Researcher: The target is the flagellar basal-body rod protein FlgC from Pseudomonadota: MDMLQSINVSAGGMFAQSMRMKVASENIANADSVQSANGEGAYRAKQVTFESVLNRSTGMTEVRAKTSQDMKTDMKMVYNPGSDLADDRGFVTMPNVDSTIESINMREAQRSYEANLSAITTAREMATRTLDMLR

The starting design is a 65-residue minibinder: GAINVNEDYAMYFIDPKDFNLDDFDVLKLPVKLPGMKIYELKDGSLLDIVDKKGKRFIIYFIKRQ

Co-folded model of the target and the binder:
């Protein structure tokens, strides 16, 4: 793998991890949002999916990221019949956010981001040293 | 120069002398991420990070024209 390919892979990793951090932050900030602004009810956690796409022109794999709602994890139901938001059975729908898990995801994303940054800076330093040696 | 990410985005390392971070709002994070600030952008990503060696980087993911 040449230095250009290594740099591109690391940049894709940094992009992916920055998206993960932003989504986790939004989820944590909305962990108690039981009524969305558009009237759709409680906030649903967002997730980021990553696709590896081969660029046929360069032969390099590129990373694309898409944000969507997590429709697989069940919403939490809390019995609170005194709440204005309670249903006919006395239950309030709460976001499907686990702040502890989201916090772990943010720290994981930071560590991965830093690893990719180290890889890029090392590759750039090696390229600079090579040019200096040719003088 | 630009570093390729994908069809939609390129990445730049920005010299702090060439860029005024005061024009951007720091994203308020509910989790402490030591040595990292993330800025609010409508499109793209802007980060101010200090690595383990204490070296500072400003990293900007910009949508391609």
């Amino acid at each position: 793998m040449d230095m250009l390919q290594s740099i591109n892979v690391s940049a894709g990793g940094m992009f992916a991890q920055s998206m993960r951090m932003k989504v986790a932050s939004e989820n944590i900030a909305n962990a108690d949002s039981v009524q969305s602004a558009n009237g759709e009810g409680a906030y649903r956690a967002k997730q980021v999916t990553f696709e590896s796409v081969l660029n046929r022109s360069t032969g390099m794999t590129e990373v694309r990221a898409k944000t969507s709602q997590d429709m697989k994890t069940d919403m939490k139901m809390v019995y609170n019949p005194g709440s204005d938001l309670a249903d006919d059975r006395g239950f309030v729908t709460m976001p499907n956010v686990d702040s502890t898990i989201e916090s772990i995801n943010m720290r994981e994303a930071q560590r991965s981001y830093e690893a990719n940054l180290s890889a890029i800076t090392t590759a750039r330093e090696m390229a600079t040293r090579t040019l200096d040696m040719l003088r | 120069g630009a570093i390729n990410v994908n069809e939609d985005y390129a990445m730049y390392f920005i010299d702090p002398k060439d860029f005024n971070l005061d024009d951007f709002d720091v994203l308020k994070l509910p989790v402490k991420l030591p040595g990292m600030k993330i800025y609010e952008l409508k499109d793209g990503s802007l980060l101010d990070i200090v690595d383990k060696k204490g070296k500072r980087f400003i990293i900007y993911f910009i949508k391609r024209q």

Where does it sit?

Modeller: Its strands lie against target helices, covering hydrophobic residues such as M14, F15, M21, Y113 and L117. Its first strand also meets a target strand at E62 and V63. All structures and binding effects here are computed, not measured.

Researcher: What does N4I do, in the binder's first strand?

Modeller: It is predicted to weaken binding greatly. N4 hydrogen-bonds to target E62, which an isoleucine side chain cannot do, and the variant has no reliable pose. The starting design remains the parent, the best so far, on which each edit is made.

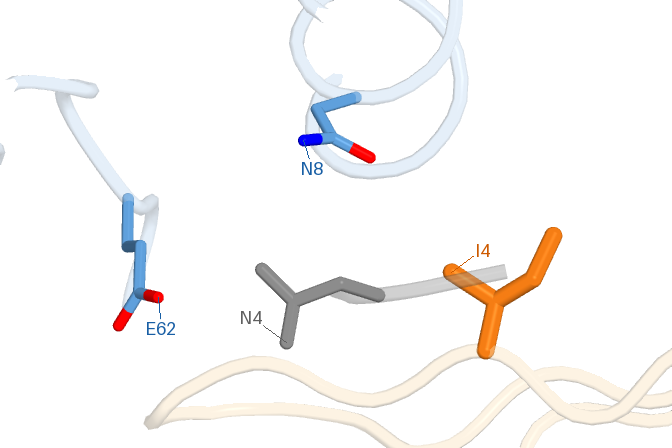
N4I laid onto the parent's pose near target N8 and E62, with the old side chain gray, the new one orange and target residues blue. Each close-up shows one of several predicted models, with close polar atoms joined by dashes; the text counts only contacts that most of the models share.

Researcher: And V31I, in the third strand?

Modeller: Predicted binding is essentially unchanged. Either side chain rests against target S103, M106 and R107, so the extra carbon seems to fit without adding anything. V31 stays.

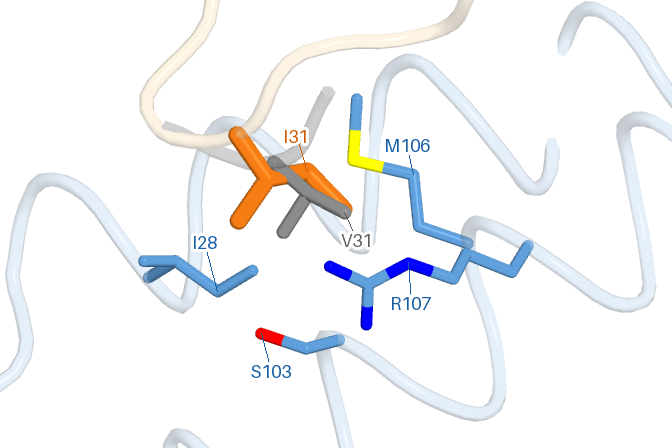
V31I with target I28, S103, M106 and R107.

Researcher: What about V5Y, in the first strand?

Modeller: That design ranks far lower and cannot be placed with confidence. V5 packs against target F15, and a tyrosine ring may be too bulky for that space.

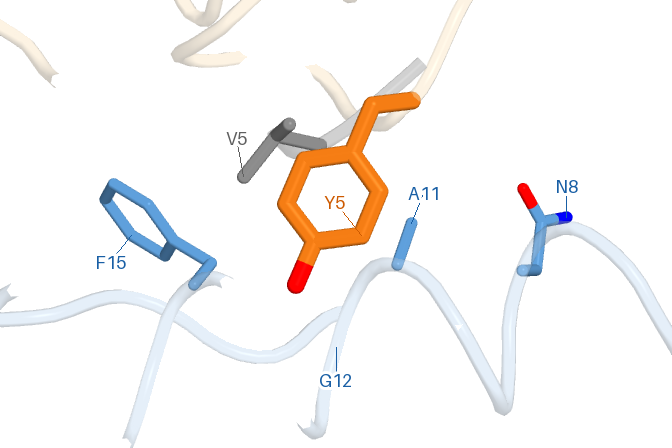
V5Y with target N8, A11, G12 and F15.

Researcher: How does S45G fare, in the fifth strand?

Modeller: It is much less likely to bind, by the model, and its position is uncertain. S45 only grazes target S18 and K22, so contacts explain little. Glycine's flexibility may unsettle the strand.

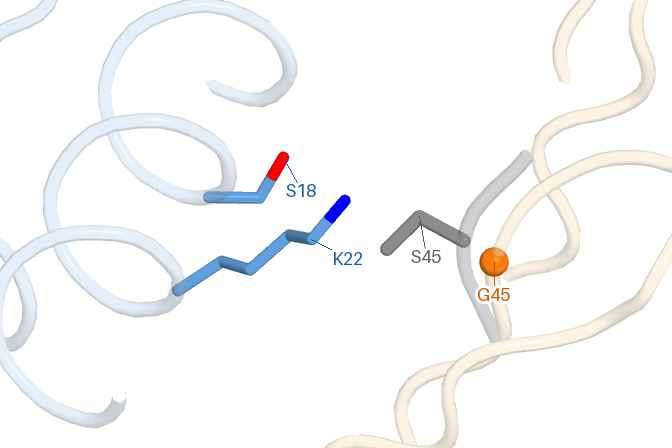
S45G with target S18 and K22.

Researcher: And I3E, near the N-terminus?

Modeller: It is expected to reduce affinity sharply. I3 makes a hydrophobic contact with target I7, and the charged variant finds no dependable pose. That leaves it unclear whether this contact is the cause.

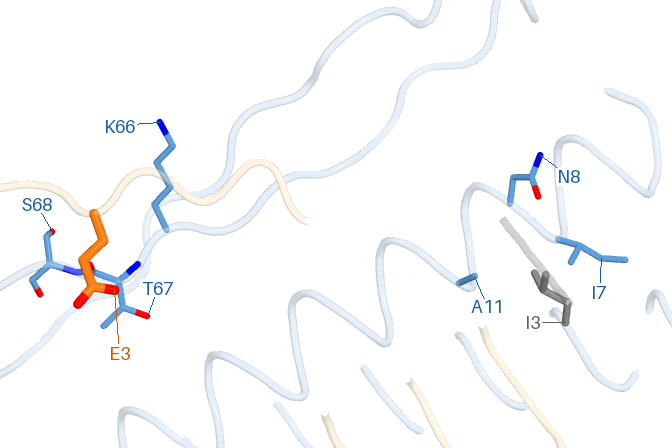
I3E laid onto the parent's pose, with target I7, N8, A11, K66, T67 and S68.

Researcher: What happens with N6Y, further along that strand?

Modeller: Predicted binding is greatly reduced, with no convincing placement. N6 lies against target E62 and hydrogen-bonds to the backbone of V63. A large ring plausibly disrupts that close polar fit.

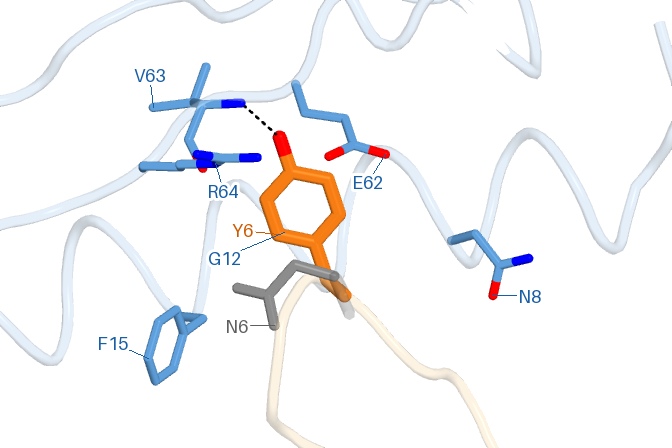
N6Y with target N8, G12, F15, E62, V63 and R64.

Researcher: And K32V, in the third strand?

Modeller: It is predicted to strengthen binding, and becomes the parent. Neither residue holds a steady target contact, but the neighbours shift. Binder V31 trades target S103 and M106 for S25, L33 gains M21, and P30 leaves I28. Further away, binder E7 now packs against R64. Valine favors strand conformations, so it may help indirectly by stiffening this segment.

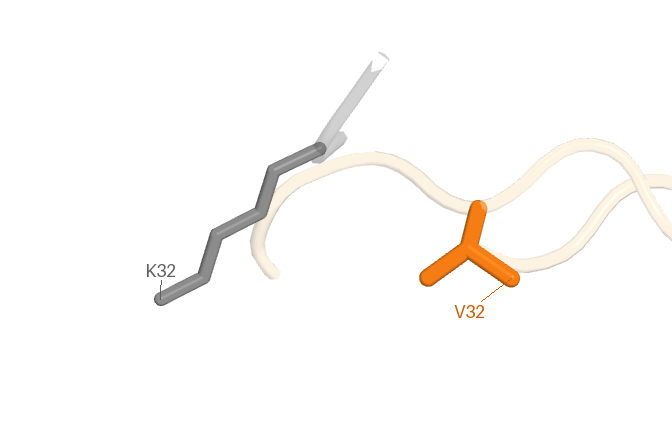
K32V, with the old binder laid onto the new pose and no target residue close enough to draw.

Researcher: What does V5Y do on this parent?

Modeller: Again it ranks far lower. The valine's contact with target F15 gives way to an unresolved pose, consistent with there being too little room for tyrosine.

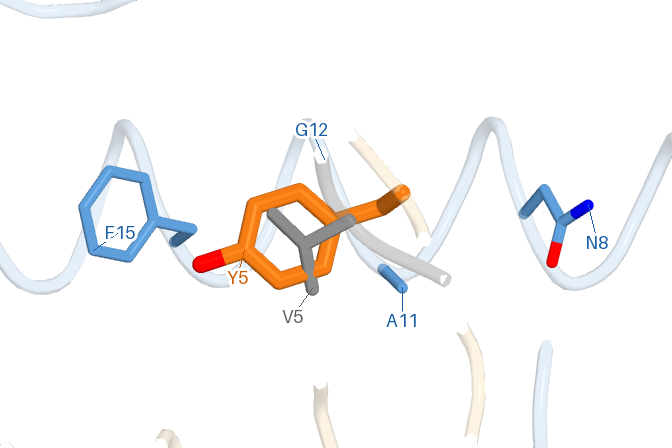
V5Y in the K32V background, with target N8, A11, G12 and F15.

Researcher: How about I49V, in the fifth strand?

Modeller: Predicted binding is improved, and the edit is carried forward. Valine touches target Y113 and L117 just as isoleucine does. The smaller side chain may sit more comfortably, but the contacts don't show why.

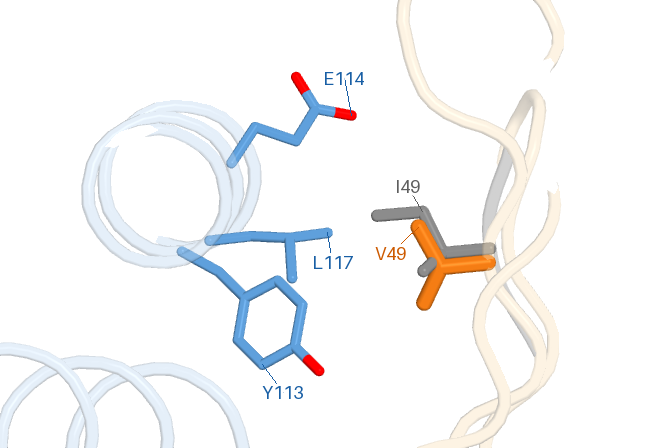
I49V with target Y113, E114 and L117.

Researcher: And N4L, in the first strand?

Modeller: It is expected to reduce affinity greatly. Leucine loses the hydrogen bond to target E62 and merely brushes N8. Together with N4I, this suggests the position needs a polar partner for the glutamate.

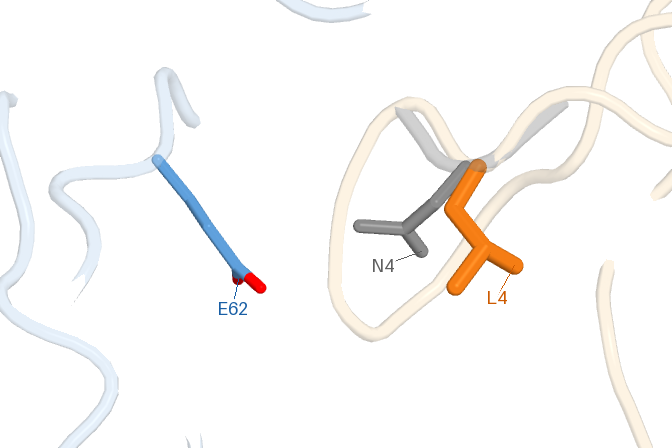
N4L with target E62.

Researcher: What about F13Y, in the second strand?

Modeller: It ranks about level with the parent, so F13 stays. Phenylalanine touches target L117, I120 and R124, while tyrosine keeps only R124, and binder F57 loses T121. Those particular contacts appear dispensable, at least with a ring still present.

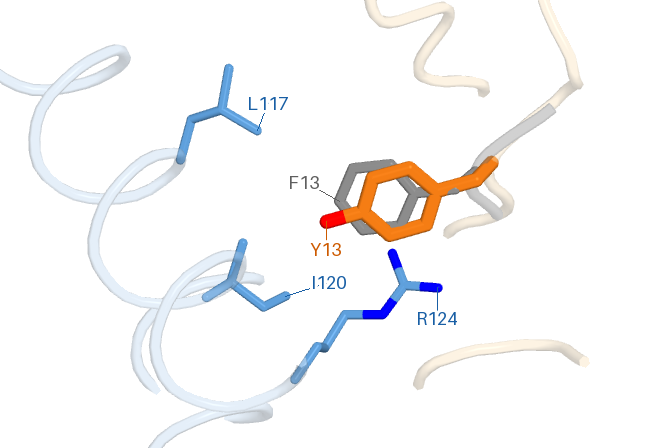
F13Y with target L117, I120 and R124.

Researcher: And N6D, in the first strand?

Modeller: That is predicted to weaken binding. Aspartate loses the bond to the target's V63 backbone and only skims F15, E62 and R64. Binder V5 gains A11, but N4 and E7 both lose hydrogen bonds to E62. The new negative charge probably repels that glutamate.

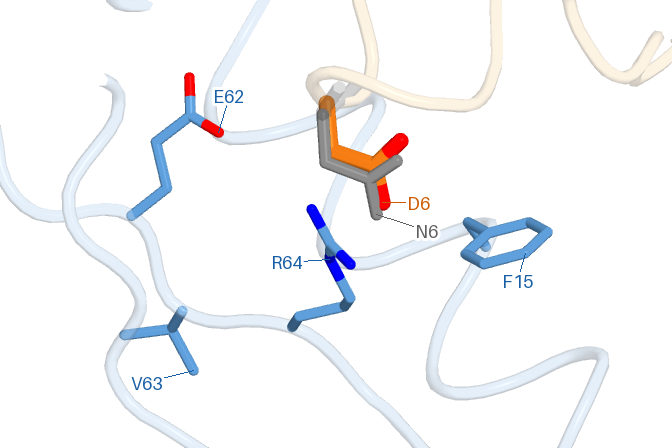
N6D with target F15, E62, V63 and R64.

Researcher: How does L33A do, in the third strand?

Modeller: It is less likely to bind, by the model. Leucine reaches target M21, M106 and Q110, whereas alanine scarcely meets M21 and Q110, presumably leaving a gap. Binder I38 also loses target K22, and a new salt bridge from E40 to K22 does not make up the difference.

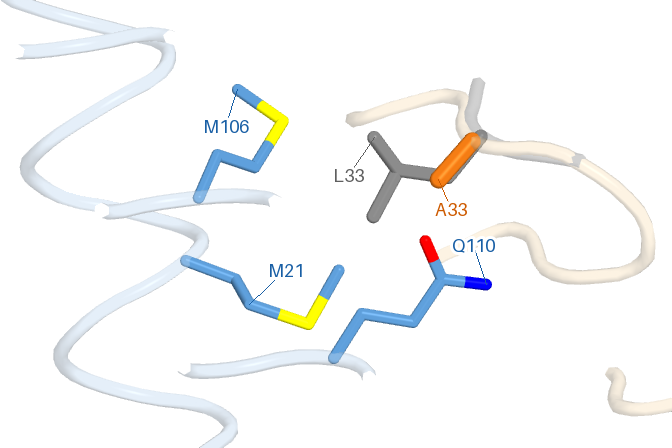
L33A with target M21, M106 and Q110.

Researcher: What about V26I/K52F, in a loop and the fifth strand?

Modeller: The pair is expected to enhance affinity, and both edits enter the parent. Position 26 has no stable target contact before or after. K52 has none either, but F52 lies across target E114, L117 and S118. Elsewhere, binder K28 gains a salt bridge to E26, V5 gains A11 and M36 gains Q110, while N6, I38 and L47 lose some packing. The ring is a plausible contributor, though this design cannot separate the edits.

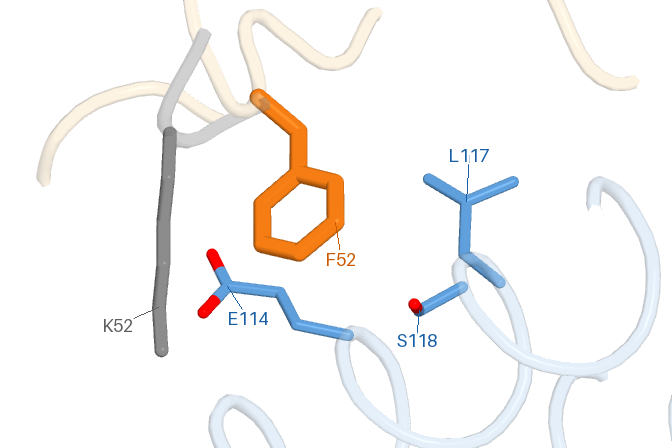
K52F with target E114, L117 and S118, the old binder laid onto the new pose.

Researcher: Then what does F52E do?

Modeller: Predicted binding is reduced. Glutamate gives up all the ring's contacts, and the bridge from binder K28 to target E26 disappears amid other shifts. With I26 still present, this supports a role for F52, although repulsion from target E114 could add to the loss.

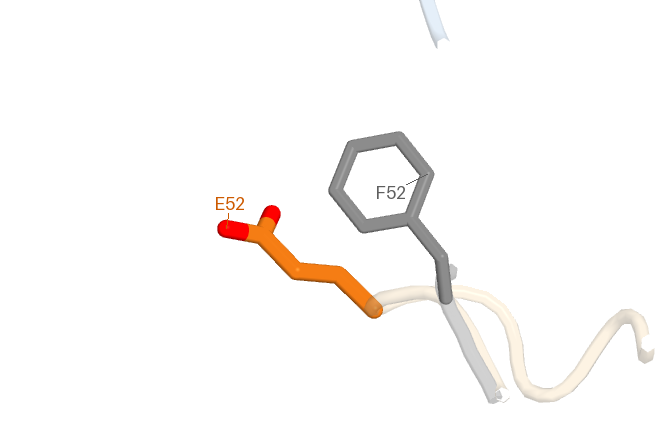
F52E, with the old binder laid onto the new pose and no target residue near enough to draw.

Researcher: And F13L, in the second strand?

Modeller: It ranks far lower. The binder adopts a different pose, with leucine touching target A127 instead of L117, I120 and R124. Since tyrosine is tolerated, an aromatic ring seems to matter more than hydrophobicity alone.

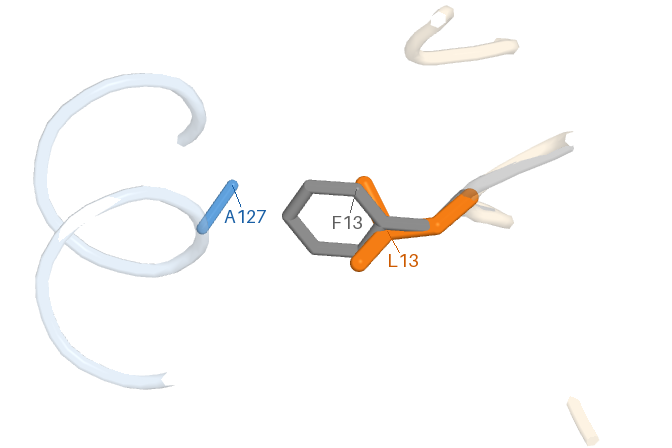
F13L with target A127, the old binder laid onto the new pose.

Researcher: What does I3E do on the current parent?

Modeller: Here predicted binding is about the same, and I3 is retained. Glutamate packs against target I7 as isoleucine does. The earlier large loss therefore depends on the background, and perhaps the accumulated edits make this contact less critical.

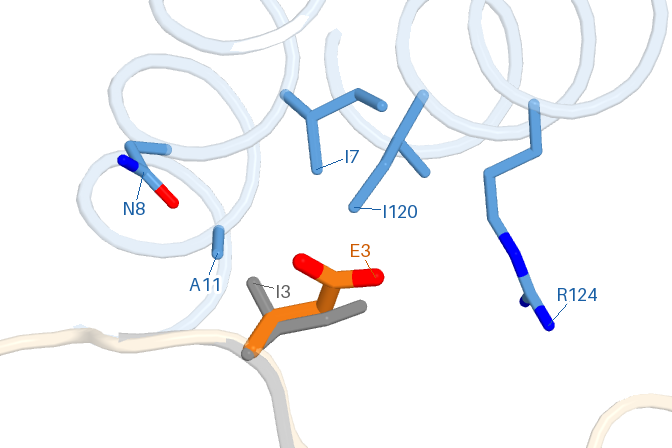
I3E with target I7, N8, A11, I120 and R124.

Researcher: Which design is best overall?

Modeller: The one carrying V26I/K32V/I49V/K52F, which ranks far higher than the start and has a confidently predicted interface: GAINVNEDYAMYFIDPKDFNLDDFDILKLPVVLPGMKIYELKDGSLLDVVDFKGKRFIIYFIKRQ

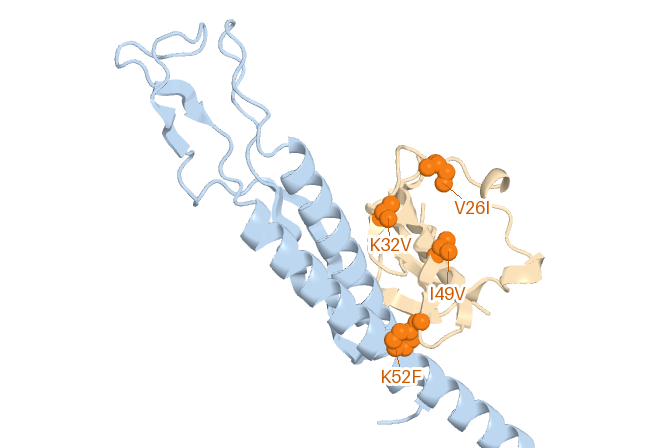
The final complex, with the target pale blue, the binder pale orange and side chains that differ from the start as orange spheres.

Researcher: So what does this target want from a binder?

Modeller: The predictions favor hydrophobic cover for its helices. That means a compact valine at binder position 5 against target A11 and F15, an aromatic ring at 13 by R124, leucine at 33 against M21, M106 and Q110, and phenylalanine at 52 over E114, L117 and S118. Binder M11, M36, I38, F57, I59 and F61 extend that surface, though none is tested by an edit.

They also favor valine at 32 and 49, perhaps indirectly. In the final model the fifth strand meets the target through L46, D48, V50 and F52, rather than position 49.

Beside target E62 and V63, the predictions favor neutral, hydrogen-bonding asparagines at binder positions 4 and 6. They argue against aliphatic side chains at 4, tyrosine at 5 or 6, acids at 6 or 52, leucine at 13, alanine at 33 and glycine at 45.